# Mutating a minibinder against the Caudoviricetes head-to-tail stopper

The target is the head-to-tail stopper from Caudoviricetes.

Target sequence: MTPKPLRVFVYWNLHRKMWSVKALEGPDKGRVVLRTNGPVVLRRVTAKVSEAGRQRVLREGKKNVHAGIVGEYMGGSAAALTPDARLVTYRPYLQGHFTYTDDGSKYEGSDLAILDNKRVYVA

Starting binder: MSAAELEAEARRRYRAMSEAERRDLMRRFIEDYDPSDGMMSEEDAAEDLAFFQSALRNGLDAAEKVLVEDDMVEYYAMQIAIEKRRRRQ

The predicted pose of the binder on its target:
């Protein structure tokens, strides 16, 4: 059996100005195991958006956490950030997926993500 | 309208609000806050609600006003966007 990094769901806390790193597996599943404004380094990354949650936001004007970044937690060192990493963002009132900020194309996932302050860098 | 333009408009409107209008916007934000979908941890959701409920009840200091402004502008931008989507072509 090969040990593997913890799979996590990472979302931004507006009032704290920090990332919450929530465990998706293991004894802490469903709990936030780390809060930090960055860096958070993830591999095997998928952007996650709940369309049902998004429709509640749009239809009812609700604020909820319905989107974030899923991946394997690799630690908090930005040493992996490369010059060719691209920024991604999510604006639920514009579209139902993450986009690359430089050209507006859809982002679904990547090999690497570095979350630092309110920015998400992917490569 | 771009996201940047929408957020700038929401910020201009928010900054022009009276204190009573800002309190009314925050009251609506709290009424609309629904963390029950399970994606956010229950602890973080409880902390968010407690923060905004206390802010509404007790007022805000200068640092808290800075924190809350971004939250309120994002919420208000969303409300503007929803209103524009409901408008017929």
């Amino acid at each position: 059996m090969t040990p593997k990094p913890l799979r996590v769901f990472v979302y931004w806390n507006l009032h704290r100005k920090m990332w919450s790193v929530k465990a998706l597996e293991g004894p802490d599943k469903g709990r936030v195991v780390l809060r930090t404004n960055g860096p958070v380094v993830l591999r095997r990354v998928t952007a996650k958006v709940s369309e049902a949650g998004r429709q509640r936001v749009l239809r009812e004007g609700k604020k909820n956490v319905h989107a974030g970044i899923v991946g394997e937690y690799m630690g908090g060192s930005a040493a992996a950030l490369t010059p060719d990493a691209r920024l991604v963002t999510y604006r639920p009132y514009l579209q139902g997926h993450f986009t690359y900020t430089d050209d507006g194309s859809k982002y679904e996932g990547s090999d690497l993500a570095i979350l630092d302050n309110k920015r998400v860098y992917v490569a | 309208m771009s996201a940047a333009e929408l957020e700038a408009e929401a910020r201009r409107r928010y900054r022009a609000m009276s204190e009573a209008e800002r309190r009314d916007l925050m009251r609506r934000f709290i009424e609309d806050y629904d963390p029950s979908d399970g994606m956010m941890s229950e602890e973080d959701a409880a902390e968010d609600l407690a923060f905004f409920q206390s802010a509404l009840r007790n007022g805000l200091d200068a640092a808290e006003k800075v924190l809350v402004e971004d939250d309120m502008v994002e919420y208000y931008a969303m409300q503007i966007a929803i209103e524009k989507r409901r408008r017929r072509q």

All structures here are models, and their effects on binding are computed, not measured.

## Round 1: D48→Q

My read on D48→Q is a large predicted gain in affinity. On binder helix 3, the aspartate already rests against target H15 and hydrogen-bonds to it. Glutamine keeps both interactions and adds a hydrogen bond to target N13, plausibly because its amide reaches farther and can donate as well as accept. Binder V66 also settles against target H15 and K17. This becomes the parent sequence.

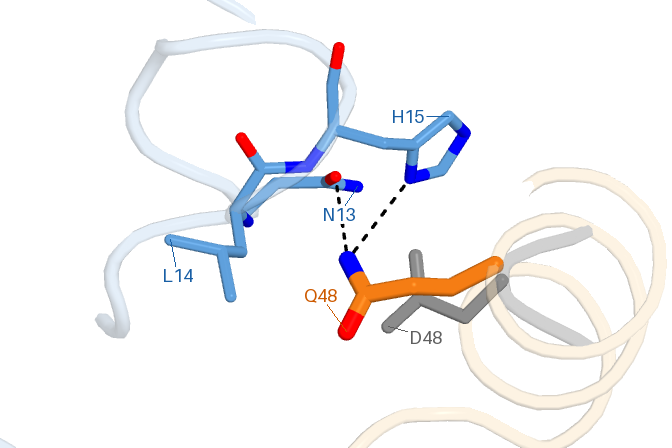
D48→Q beside target N13, L14 and H15, with the old side chain gray, the new one orange and target residues blue. In every panel, a dashed line is a polar contact in that particular model; the text follows the consensus of the predictions, so the two can differ.

## Round 2: D32→S

For D32→S, we'd expect binding about on par with the parent sequence. This helix 2 residue hydrogen-bonds to target K63 backbone to backbone, which serine does too, so the side chain seems to matter little here. The parent sequence keeps D32.

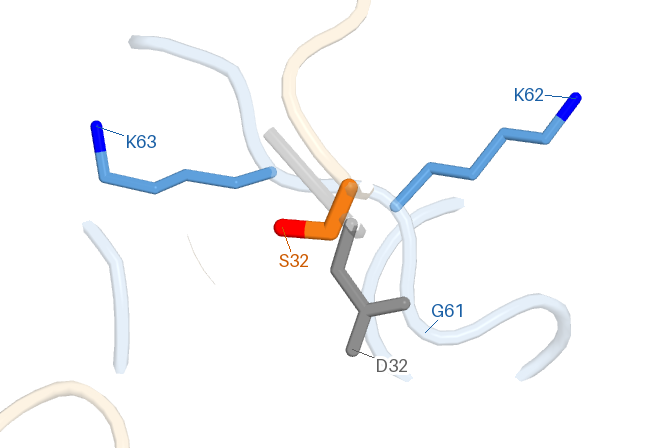
D32→S beside target G61, K62 and K63.

## Round 3: S41→L

With S41→L, predicted recognition of the target is poorer than in the parent sequence. This loop residue retains its backbone hydrogen bond to target Y11, and leucine adds contact with target V32. I suspect the cost of fitting a bulky side chain here outweighs that extra contact. S41 stays.

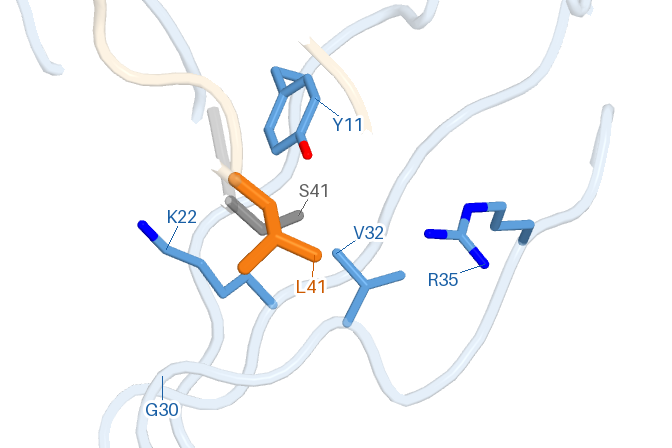
S41→L among target Y11, K22, V32 and R35.

## Round 4: R11→L

The computed verdict on R11→L is a greatly impaired binder. The arginine on helix 1 sits near the like charge of target R91, while leucine makes no lasting target contact. Binder V66 leaves target H15 and K17, although binder Q48 and L67 find new contacts. Any relief from repulsion is apparently outweighed, perhaps by a shift in how the binder sits. R11 stays.

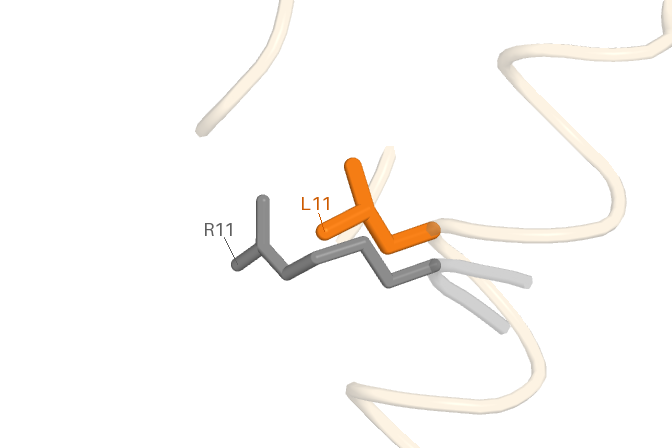
R11→L, with the old binder laid onto the new pose and no target residue near enough to draw.

## Round 5: E47→W

Adding E47→W is predicted to make binding much weaker. The glutamate on helix 3 lies against target H15 and forms a salt bridge with target R16. With tryptophan, the binder cannot be placed reliably. Trading a charge pair for a bulky neutral ring is the likely cause, and E47 is retained.

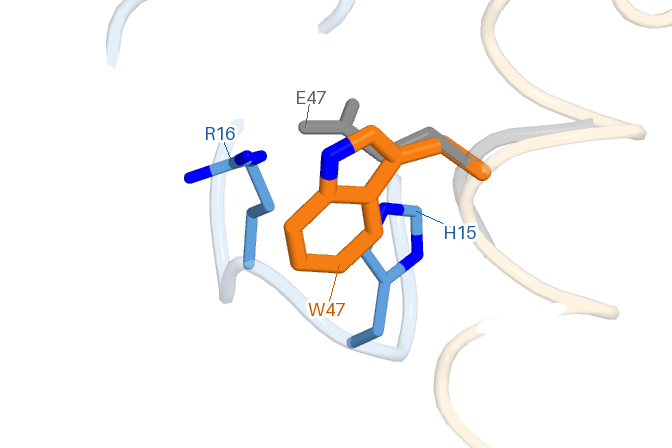
E47→W beside target H15 and R16.

## Round 6: K65→D

Next is K65→D, whose modelled binding is far weaker than that of the parent sequence. The lysine on helix 4 only grazes target K17, and aspartate finds no steady partner despite its complementary charge. Neighbouring binder V66 loses target H15 and K17, so the damage may be indirect, perhaps reflecting aspartate's poor fit in helices. K65 stays.

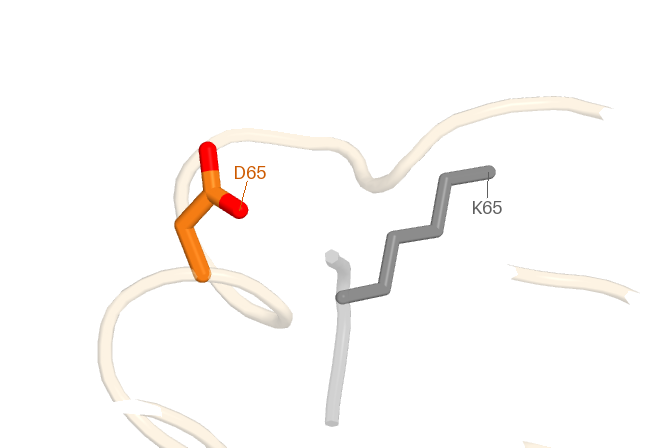
K65→D, with the old binder laid onto the new pose and no target residue within drawing range.

## Round 7: F52→L

I read F52→L as a large loss in predicted affinity. The phenylalanine on helix 3 leans on target L14, whereas the smaller leucine has no persistent target contact. Binder V66 again loses target H15 and K17, and binder D71 loses its salt bridge to target K118. The ring probably supplies hydrophobic reach and helps seat the surrounding helices. F52 is kept.

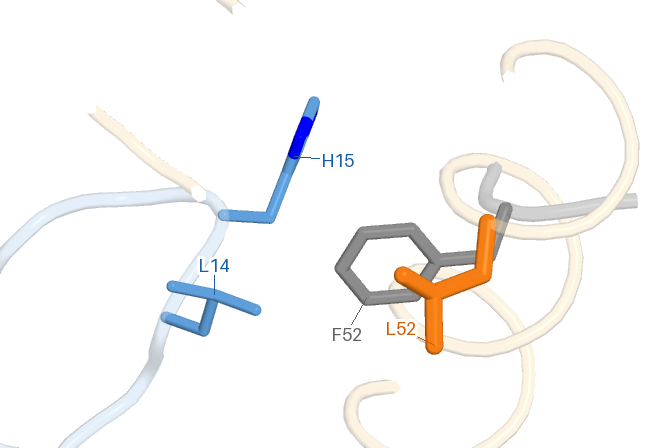
F52→L near target L14 and H15.

## Round 8: M40→E

For M40→E, we'd expect stronger binding than the parent sequence offers. Methionine in this loop touches target Y11, while glutamate lies against both Y11 and V65 of the target. Elsewhere, binder D32 gains a salt bridge to target K62 and binder F29 meets target Y93, though binder F52 leaves target L14.

The glutamate forms no salt bridge itself. The benefit may come from a better-seated loop, with negative charge generally suiting this basic surface. E40 joins Q48 in the parent sequence.

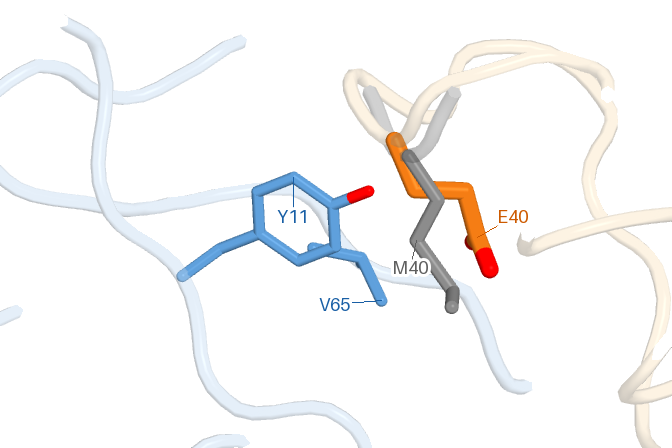
M40→E against target Y11 and V65.

## Round 9: F51→M

In the F51→M variant, modelled recognition is poorer than in the parent sequence. Both side chains reach from helix 3 to target H15, but a flat, rigid ring probably matches histidine better than a flexible chain does. Binder D32 also loses its bridge to target K62, and binder E74 leaves target P92. F51 stays.

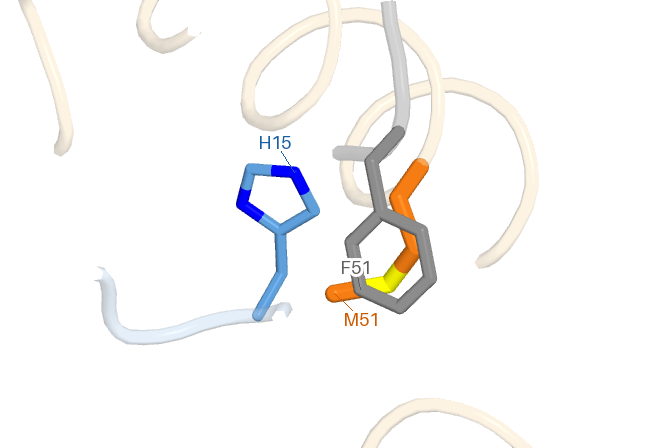
F51→M against target H15.

## Round 10: E40→H

The predicted verdict on E40→H is an impaired binder. Histidine keeps the loop's contact with target Y11 but misses target V65, and the bridge from binder D32 to target K62 disappears. A mostly neutral ring seems a poor substitute for glutamate's shape and charge, and it is not adopted.

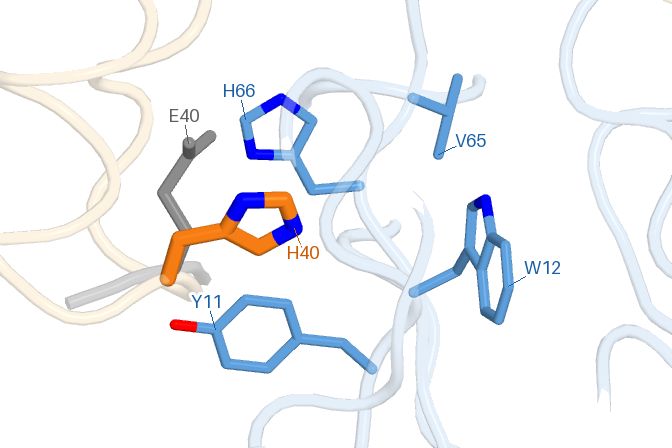
E40→H among target Y11, W12, V65 and H66.

## Round 11: E40→K

Introducing E40→K is expected to weaken binding. Lysine still touches target Y11 but exchanges target V65 for H66, while binder D32 and D34 lose their interactions with target K62. As with histidine, both the negative charge and the V65 contact are gone, so I can't say which matters more. E40 stays.

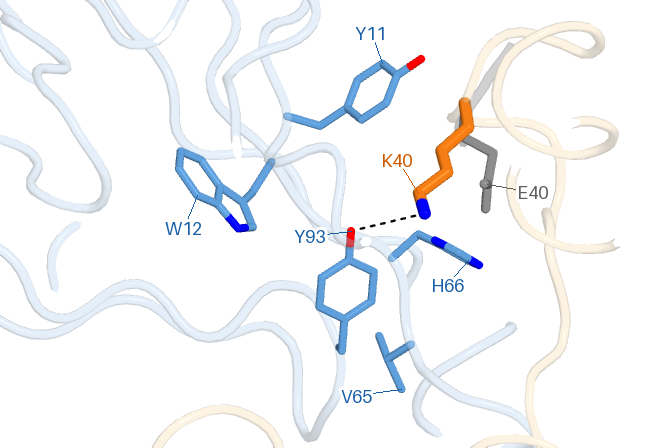
E40→K among target Y11, V65, H66 and Y93.

## Round 12: S36→H

Turning to S36→H, computed binding is weaker than that of the parent sequence. The serine's backbone hydrogen-bonds to target N64, whereas histidine holds no stable contact. Binder M39 also loses its backbone pairing with target V65. A small residue here probably lets the loop take the shape those bonds require. S36 is retained.

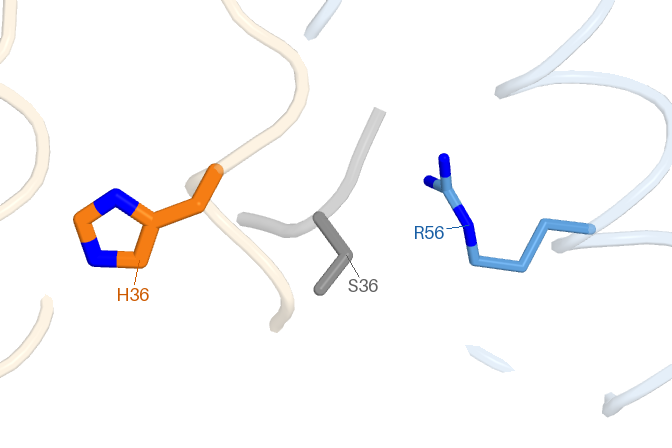
S36→H near target R56.

## Round 13: D44→R

My read on D44→R is a steep drop in predicted affinity. From helix 3, the aspartate hydrogen-bonds to target Y11, N13 and S20 and forms a salt bridge with target R35. The arginine variant yields no trustworthy placement. Presumably a long cation cannot fit a polar site that suits a short carboxylate, especially beside R35. D44 stays.

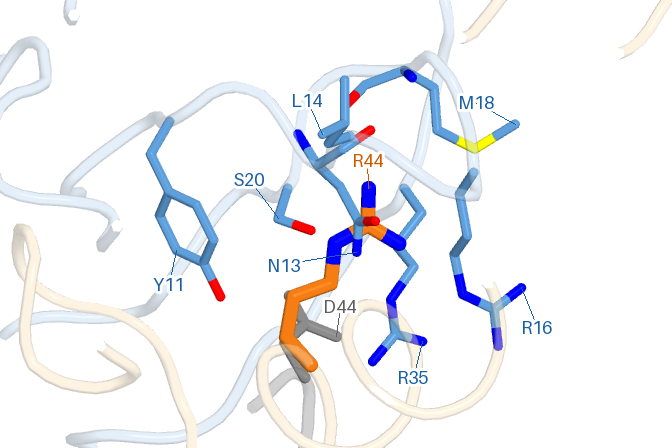
D44→R, with the variant laid onto the earlier pose, among target Y11, N13, S20 and R35.

## Round 14: D34→G

With D34→G, we'd expect weaker binding than with the parent sequence. Glycine preserves this loop's backbone bond to target K63 but gives up the salt bridge to target R56 and contact with target K62. Losing those, perhaps along with some loop rigidity, is a reasonable explanation. D34 is kept.

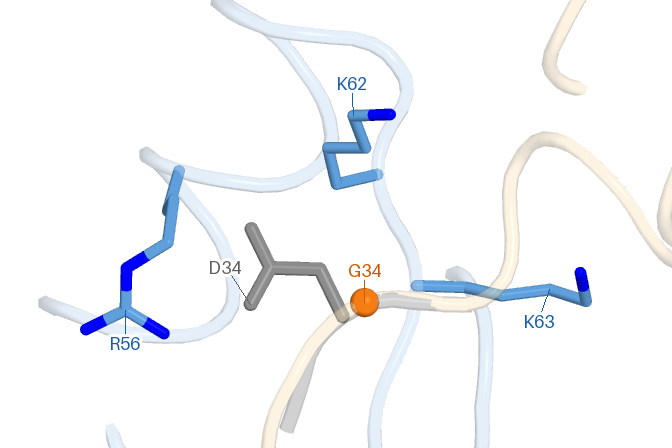
D34→G beside target R56, K62 and K63.

## Round 15: E7→D

Predicted recognition with E7→D is far poorer than in the parent sequence. Either acid on helix 1 forms a salt bridge with target R91, so the direct contact doesn't explain it. The shorter side chain may pull the binder out of position, since binder D32, L67 and E74 lose interactions with target K62, L14 and P92, respectively. E7 stays.

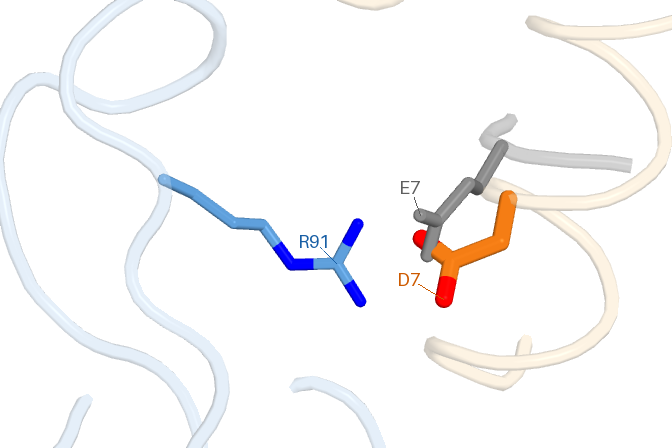
E7→D beside target R91, with the old binder laid onto the new pose.

## Round 16: E7→R

For E7→R, the computed verdict is a severely impaired binder. The salt bridge with target R91 gives way to neighbouring positive charges, and binder E74 loses its contact with target P92 and its hydrogen bond to the backbone of target Y93. Taken with the aspartate result, this suggests that both charge and length matter. E7 stays again.

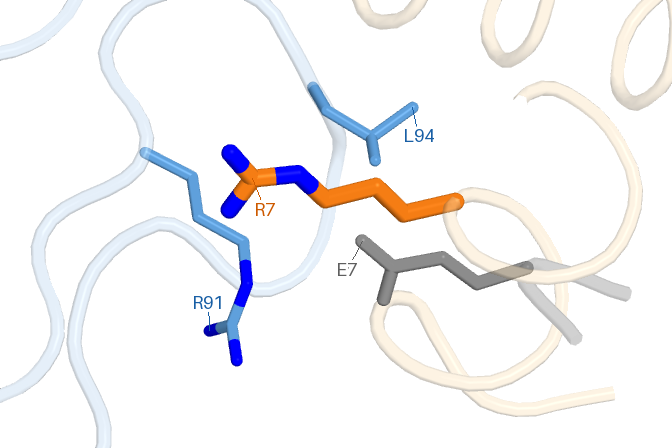
E7→R near target R91 and L94.

## Round 17: S41→M

Putting S41→M into the binder is predicted to weaken binding greatly. In the current parent sequence, serine hydrogen-bonds to target Y11 through both backbone and side chain. With methionine, the binder's position is too uncertain to read contacts from. Like leucine, it adds bulk and lacks a hydroxyl, either of which could be responsible. S41 is retained.

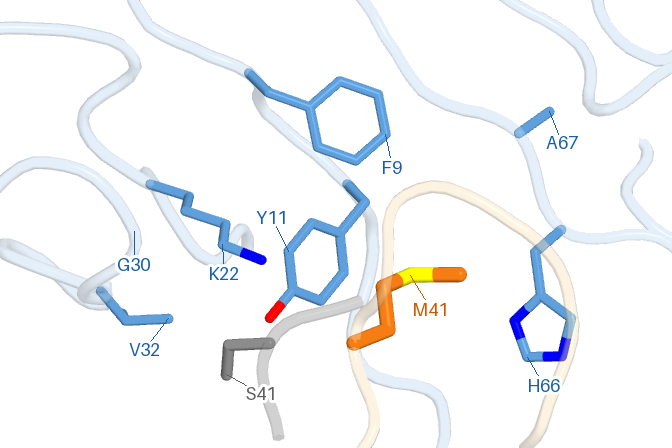
S41→M among target F9, Y11, K22 and V32.

## The final design and what the target wants

The best design carries D48→Q and M40→E. Its interface is confidently modelled, and it is predicted to bind far better than the starting binder.

Final sequence: MSAAELEAEARRRYRAMSEAERRDLMRRFIEDYDPSDGMESEEDAAEQLAFFQSALRNGLDAAEKVLVEDDMVEYYAMQIAIEKRRRRQ

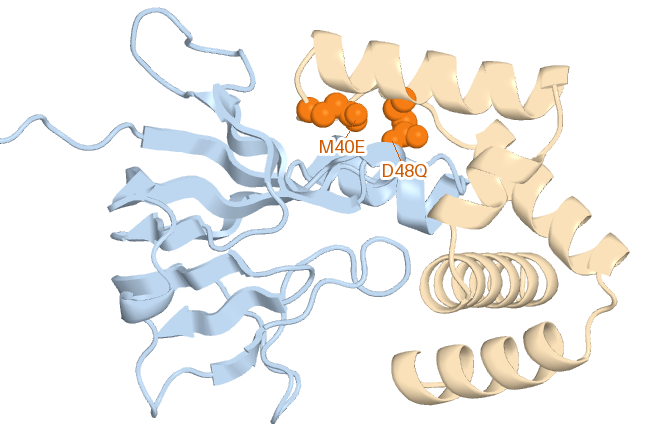
The final complex, with the target pale blue, the binder pale orange and the mutated side chains E40 and Q48 as orange spheres.

The predictions favor well-placed acids facing the target's arginines: binder E7 with target R91, D34 with R56, D44 with R35 and E47 with R16. Binder D44 also ties into target Y11, N13 and S20. Around target L14 and H15, they favor glutamine at binder position 48 and aromatic rings at 51 and 52, although F52 no longer touches the target in the final model.

In the binder's loop, the preference is for small serines at 36 and 41 and glutamate at 40, against target Y11 and V65. Binder M39 and E74 also make broad contacts, but neither is tested by mutation.

The changes to avoid are bulk at those serines, removal or reversal of the arginine-facing charges, shortening of E7, and replacement of those rings with aliphatic chains. Even peripheral R11 and K65 on the binder are worth keeping, since mutations that look electrostatically sensible there bring large predicted losses.